# Redesigning a nanobody against NADPH-dependent 7-cyano-7-deazaguanine reductase

The target is NADPH-dependent 7-cyano-7-deazaguanine reductase from Sulfurovum sp.

Target sequence: MKYGEKEIQEFDINAEENFWPNEHEKNYTINIELPEFMCLCPRSGYPDFAIMKLSYVPDKKVIELKALKLYINSFMYRHISHENSANEIFDALYSQLEPKSMKLIADFNPRGNVHTVIEIDSETF

Starting nanobody, numbered sequentially along the chain: QVQLQESGGGLVQPGGSLRLSCAASGFTSGILLEYWVRQAPEKGLEWVSTIFVKDGTTYYKDSVKGRFTVSRDNAKNTLYLQMNSLKPEDAAQYYCAAVRRRGRALSEYRGQGTQVTVSS

Co-folded model of the target and the binder:
């Protein structure tokens, strides 16, 4: 099923069907790269782009990849800063996954010779 | 390096239609998405529409939904914007843009634009 605007606008990251149980007791790291992140500049409305890199060690839950993509795509209509988008994404995923550890790197494309990379790591809390 | 060349702008009456094209050339492998932005006189650049190259998913600014259709011919590396039911507020210089990935970095490219004028 292709992602549509209705699915993005009605998407709830907190819905139970967005996760499945982790059936493994050993620690392992899930690394996911989402190179197509887009949001809108809160001042100008011009698109901002990033490569999002998510790493987590699951406890009881693993996120379903279609759900993750729908959640990330929901930011395409959002007027939101680099720092706020990265933190909102981290907080939402961290709260729902309850992982043993999680790290998000939001590597935004440069603007005006400024390159912003935002790193949020649960192990440094 | 990616070069983008827009065409298809012109003068139309309110309610008319135009089809914009954007031909991409150069190092086009790795283009992830393309988008249209527009700029009216004395205004900033405004996002209009985005298409993702691999899955063809499309997104539109609210004010153009149902009137504009973005599409891409992947074989020709050409982006299109079909604009129907044009309104005076749609008049602007329209730019196509692309986001390309090479390795660990994204690069952005934008064309020189094509003018759309809507007048009675």
């Amino acid at each position: 099923m292709k992602y549509g605007e209705k699915e993005i606008q009605e998407f709830d990251i907190n819905a139970e069907e967005n996760f499945w149980p982790n059936e493994h007791e050993k620690n392992y790291t899930i690394n996911i790269e989402l190179p197509e992140f887009m949001c809108l500049c809160p001042r100008s409305g011009y698109p901002d782009f990033a490569i999002m890199k998510l790493s987590y060690v699951p406890d009881k839950k693993v996120i379903e990849l279609k759900a993750l993509k729908l959640y990330i795509n929901s930011f395409m209509y959002r007027h939101i800063s680099h720092e706020n988008s990265a933190n909102e994404i981290f907080d939402a995923l961290y709260s729902q996954l309850e992982p043993k550890s999680m790290k998000l790197i939001a590597d935004f494309n440069p603007r005006g010779n400024v390159h912003t990379v935002i790193e949020i790591d649960s192990e440094t809390f | 390096q990616v070069q983008l060349q827009e065409s298809g702008g012109g003068l139309v009456q309110p309610g008319g239609s135009l089809r914009l094209s954007c031909a991409a050339s150069g190092f086009t492998s790795g283009i992830l998405l393309e988008y249209w932005v527009r700029q009216a006189p004395e205004k900033g650049l405004e996002w209009v529409s985005t298409i993702f190259v691999k899955d063809g998913t499309t997104y539109y600014k609210d004010s153009v939904k149902g009137r504009f259709t973005v599409s891409r011919d992947n074989a020709k590396n050409t982006l299109y914007l079909q604009m129907n039911s044009l309104k005076p507020e749609d008049a602007a210089q329209y730019y196509c843009a692309a986001v390309r990935r090479r390795g660990r970095a994204l690069s952005e490219y934008r064309g020189q634009g094509t003018q759309v004028t809507v007048s009675s």

All structures and binding effects described here are computed rather than measured.

## Y35→L, Y59→T and E108→Q

Is this variant worth synthesizing for tighter binding? No, it is predicted to bind worse.

The binder's Y35 hydrogen-bonds to target Y46, its Y59 rests against target I8, M76 and Y77, and its E108 forms a salt bridge with target R111. The variant settles into a different pose, with L35 and Q108 against target Y46 and T59 hardly engaged. Losing two rings and a charge is plausibly costly, though their effects can't be separated.

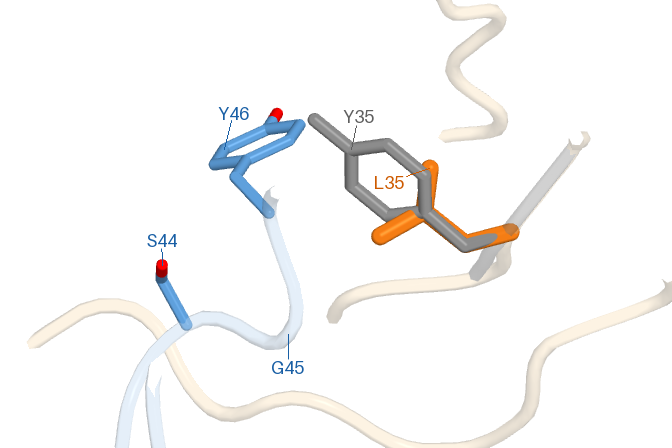
Y35→L near target S44, G45 and Y46, with the parent overlaid on the new pose (old side chain gray, new orange, target residues blue). In every panel, a dashed line is a polar contact in that particular model; a bond that most other predictions lack is treated as absent in the text.

## L33→W and G56→E

Do these substitutions strengthen the binder's hold? No, predicted binding stays roughly where it was, and the parent is kept.

Tryptophan extends CDR1 position 33 from target F49 to E36, M38 and M76, while position 56 still only grazes target K2. However, binder L32 comes away from target P35 and E36, which may cancel the gain.

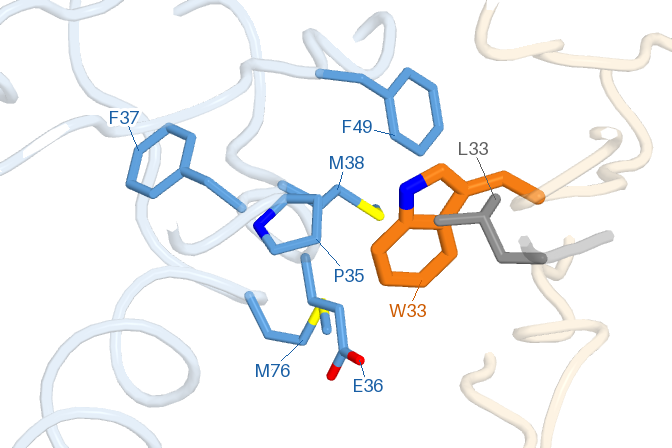
L33→W beside target E36, M38, F49 and M76.

## F52→R and A105→H

Is this pair an upgrade or a downgrade for binding? A large predicted downgrade.

In the parent, CDR2's F52 lies against target E36 and M76, and CDR3's A105 has no lasting contact. The variant cannot be placed reliably on the target, so contacts offer no explanation.

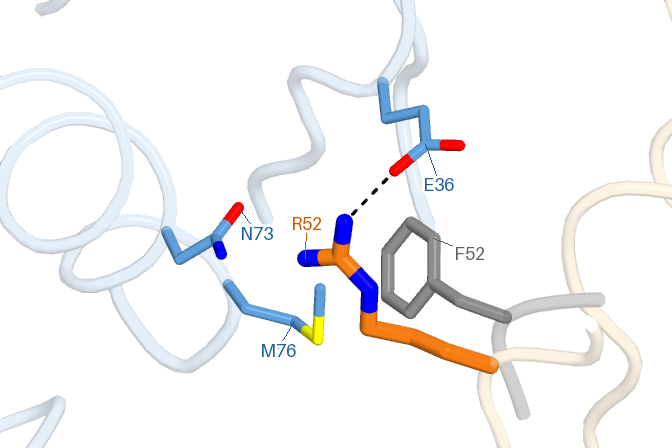
F52→R with target E36, N73 and M76.

## F52→R and V99→I

Could F52→R with V99→I give a tighter hold? Yes, the modelled hold is tighter, and this becomes the parent.

Where phenylalanine offered only packing, R52 forms a salt bridge with target E36 and hydrogen-bonds to its backbone and to target N73. In CDR3, the larger I99 keeps valine's contact with target F49. Both look chemically suitable, but the previous variant also had R52, so its value probably depends on the accompanying substitutions.

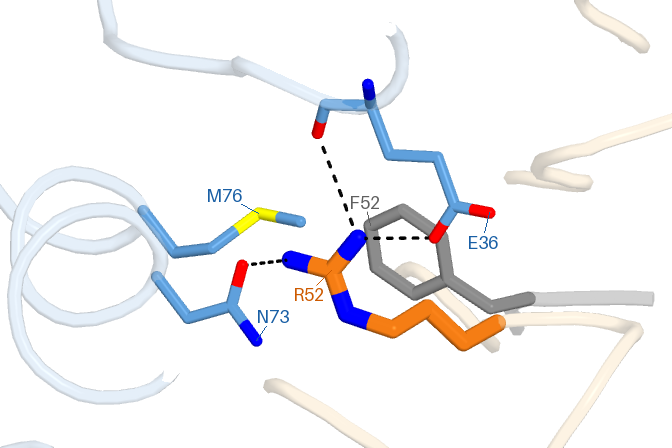
F52→R beside target E36, N73 and M76.

## L32→Y and Y59→F

Which binds more strongly, this variant or the parent? The parent, by a wide predicted margin.

Its L32 sits against target P35 and E36, and its Y59 against target I8, M76 and Y77. No dependable pose emerges for the variant. Extra bulk at 32 or the missing hydroxyl at 59 could be responsible.

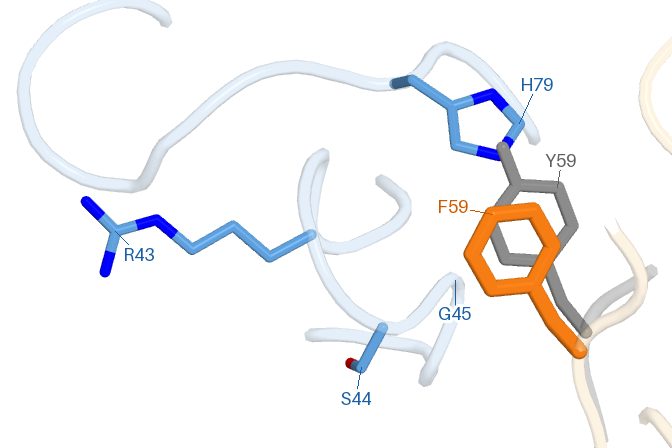
Y59→F with target R43, S44, G45 and H79, the parent overlaid on the new pose.

## Y59→F and E108→F

What do these two phenylalanines do to affinity? Computed affinity drops sharply.

Position 59 again loses its hydroxyl, and F108 cannot make the side-chain hydrogen bond that binder E108 offers target Y46. The binding geometry is again uncertain. Y59→F is common to both setbacks, making it a suspect, although it is never tested alone.

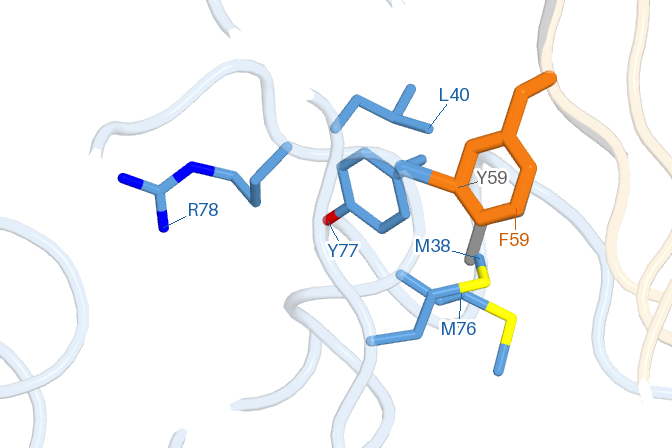
Y59→F with target M38, L40, M76 and Y77, the parent overlaid on the new pose.

## T57→D, R102→E and R104→S

Is this variant worth making for tighter binding? Likely yes: predicted binding improves, and all three substitutions carry forward.

The contacts explain little. Binder T57 skimmed target I8, whereas D57 leans on target Y3. In CDR3, position 102 stays off the target and 104 remains marginal. Every substitution makes the binder more negative, so longer-range electrostatics may contribute.

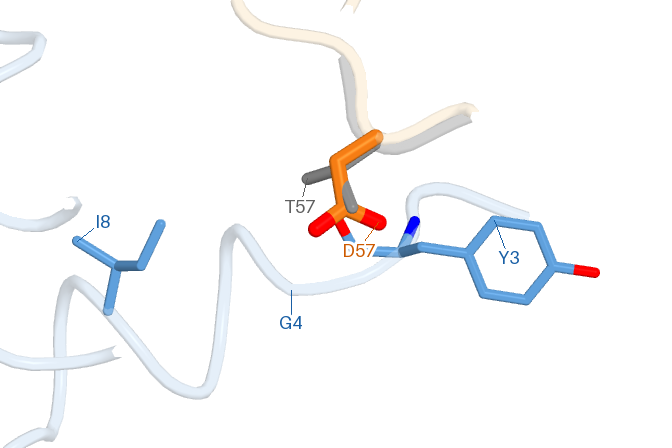
T57→D near target Y3, G4 and I8.

## L33→F, D55→S and A105→H

Does this trio strengthen binding? Yes, the prediction improves, making it the new parent.

Binder F33 keeps leucine's contacts with target E36 and F49 and adds M38, a favorable neighbor for an aromatic ring. S55 gives up a salt bridge to target K69, and H105, like alanine, stays peripheral. Fuller packing at 33 may help, but the earlier tryptophan variant gained nothing, so size alone is an unlikely explanation.

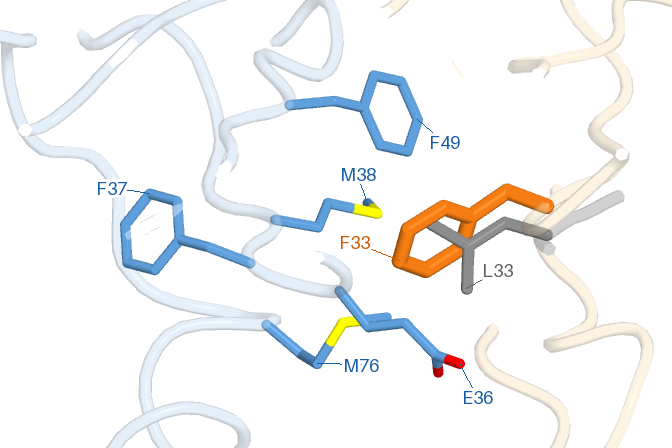
L33→F among target E36, M38, F49 and M76.

## Y59→I, H105→N and E108→F

Is this variant an upgrade or a downgrade? Neither; it is a predicted sideways move, and the parent stays.

Binder I59 retains target M76 and Y77 while trading I8 for L40. F108 loses the hydrogen bond to target Y46, and N105 remains at the fringe. Neither Y59 nor E108 seems indispensable here, which argues against blaming the earlier Y59→F results simply on a missing hydroxyl.

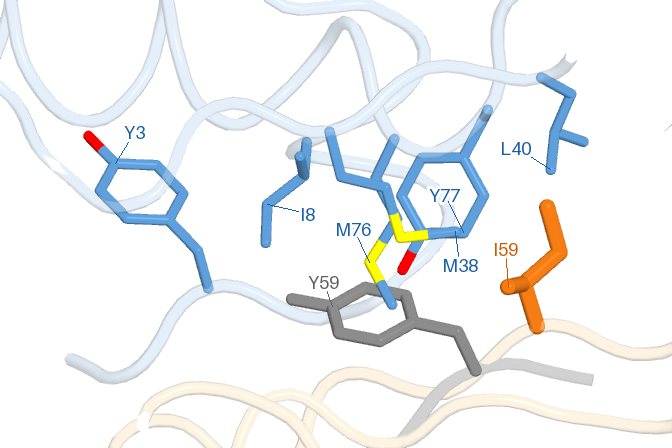
Y59→I near target I8, L40, M76 and Y77.

## L32→H, D57→K and S104→F

Could these substitutions tighten the hold? No, it is expected to loosen.

Binder H32 preserves leucine's packing and adds a hydrogen bond to the backbone of target P35. K57 loses a faint contact with target Y3, and F104 engages no more than serine did. Elsewhere, binder K65 loses its salt bridge to target E5. That loss, or the charge reversal at 57, may outweigh the new bond.

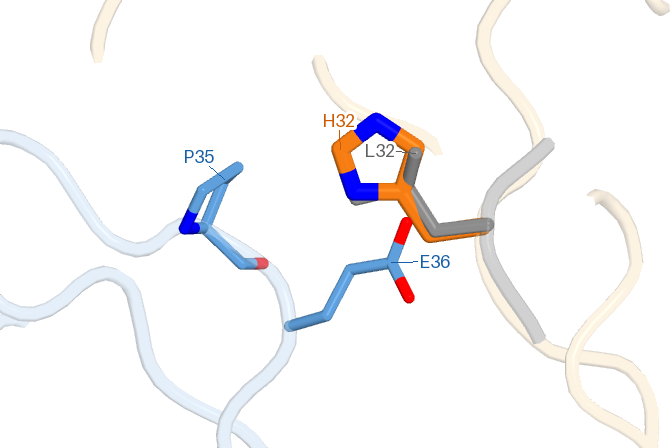
L32→H beside target P35 and E36.

## Y35→W and H105→K

How does this variant rank against the parent? Their predicted binding looks equivalent, so the parent remains.

Binder W35 keeps tyrosine's contacts with target P47 and F49 and adds Y46, while K105 merely brushes target I51. Meanwhile, binder R110 loses its hydrogen bond to target Y46. Contacts appear to be redistributed without a net benefit.

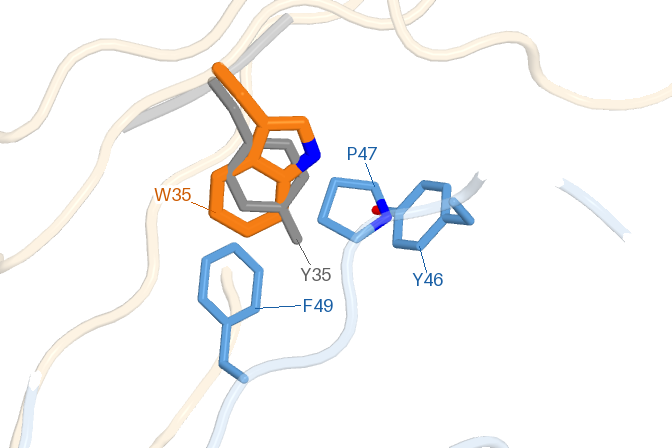
Y35→W with target Y46, P47 and F49.

## G30→N, E34→M and S107→R

How do these substitutions affect affinity? They have no discernible computed effect and are not kept.

None of these binder positions touches the target consistently, before or after, which probably explains the tolerance. The variant is also more positive, so net charge alone seems a poor guide.

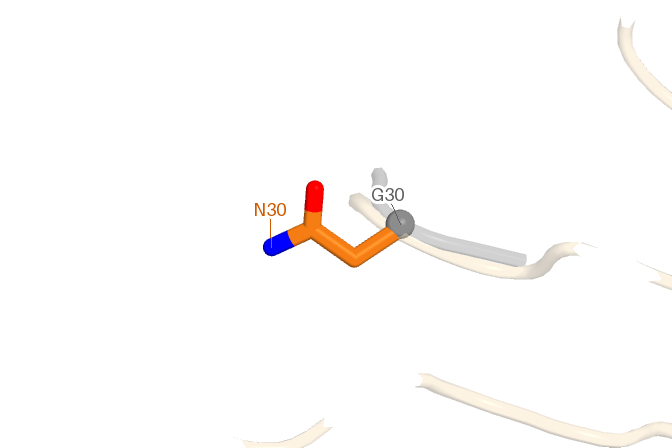
G30→N, with no target residue close enough to draw.

## F33→S, R101→T and L106→Y

Is this variant worth synthesizing for a stronger grip? No, it is predicted to bind far worse.

Binder S33 keeps target F49 but loses E36 and M38. T101 gives up arginine's salt bridge to target E33 and its packing against P35 and I51. Y106 preserves leucine's contacts and adds hydrogen bonds to the target backbone at P35 and A50. The losses at binder positions 33 and 101 look like the likelier cause.

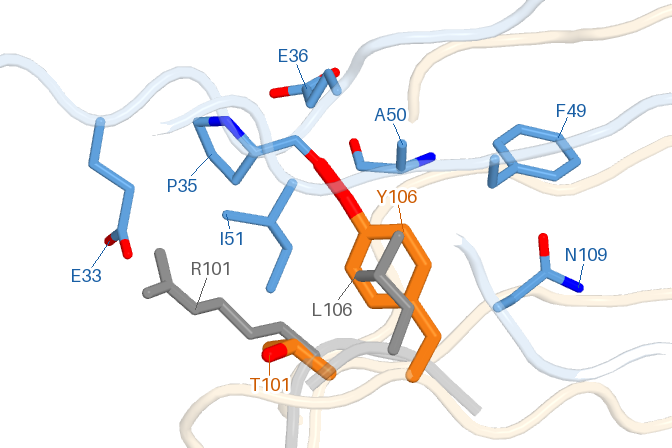
L106→Y and R101→T near target E33, P35, F49, A50 and I51.

## R52→A, K54→S and S107→T

Does this combination strengthen the hold? No, modelled binding stays about level, and the parent is retained.

Alanine removes binder R52's contacts with target E36, N73 and M76, while position 107 stays uninvolved. However, binder S54 now hydrogen-bonds to target E36, where lysine made no steady contact. Serine may compensate, or arginine may contribute less than its contacts suggest.

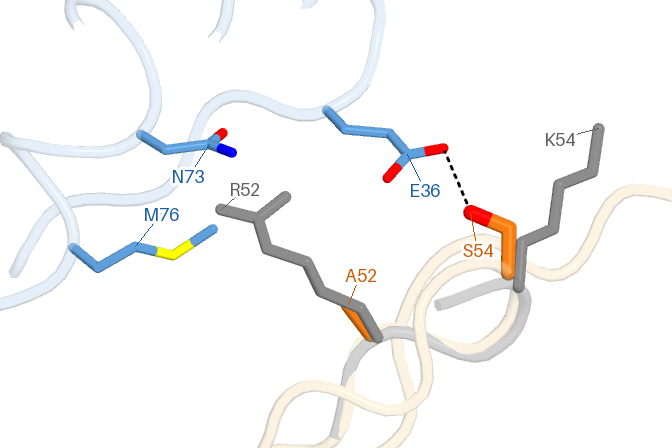
R52→A and K54→S with target E36, N73 and M76.

## What this target wants from a binder

The best design carries L33→F, F52→R, D55→S, T57→D, V99→I, R102→E, R104→S and A105→H. It is predicted to bind far better than the start, with a confidently modelled interface.

Final sequence: QVQLQESGGGLVQPGGSLRLSCAASGFTSGILFEYWVRQAPEKGLEWVSTIRVKSGDTYYKDSVKGRFTVSRDNAKNTLYLQMNSLKPEDAAQYYCAAIRREGSHLSEYRGQGTQVTVSS

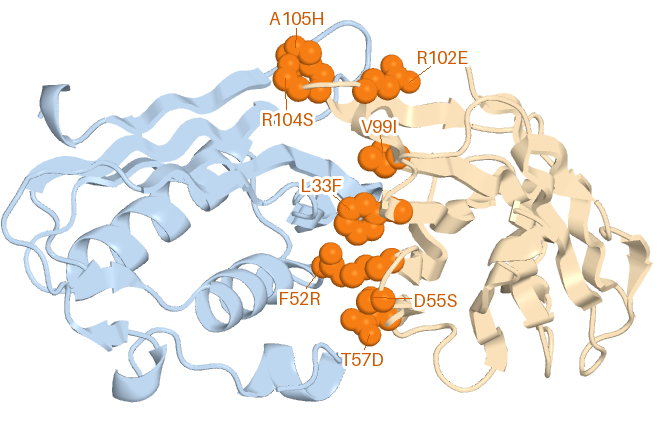
The final complex, with the target pale blue, the binder pale orange and substituted side chains as orange spheres.

The predictions favor hydrophobic coverage of target M38, Y46, P47 and F49. The binder's aromatic F33 and Y35 and aliphatic I99 and L106 all meet target F49. Framework V37 and L45 cover target Y46, and framework W47 reaches target M38 and P47. Binder position 59 covers target M76 and Y77, with tyrosine or, in one combination, isoleucine.

Around that core, they favor polar partners for the target's acids: binder R101 for target E33, binder K65 for target E5, and binder R52, or possibly S54, for target E36.

The predictions discourage shrinking binder positions 33 and 101 together, and suggest caution with Y59→F, replacing L32 or putting lysine at 57. Added bulk at the fringe shows no consistent benefit. Because every variant combines substitutions, these preferences are firmer for the combinations than for any single residue.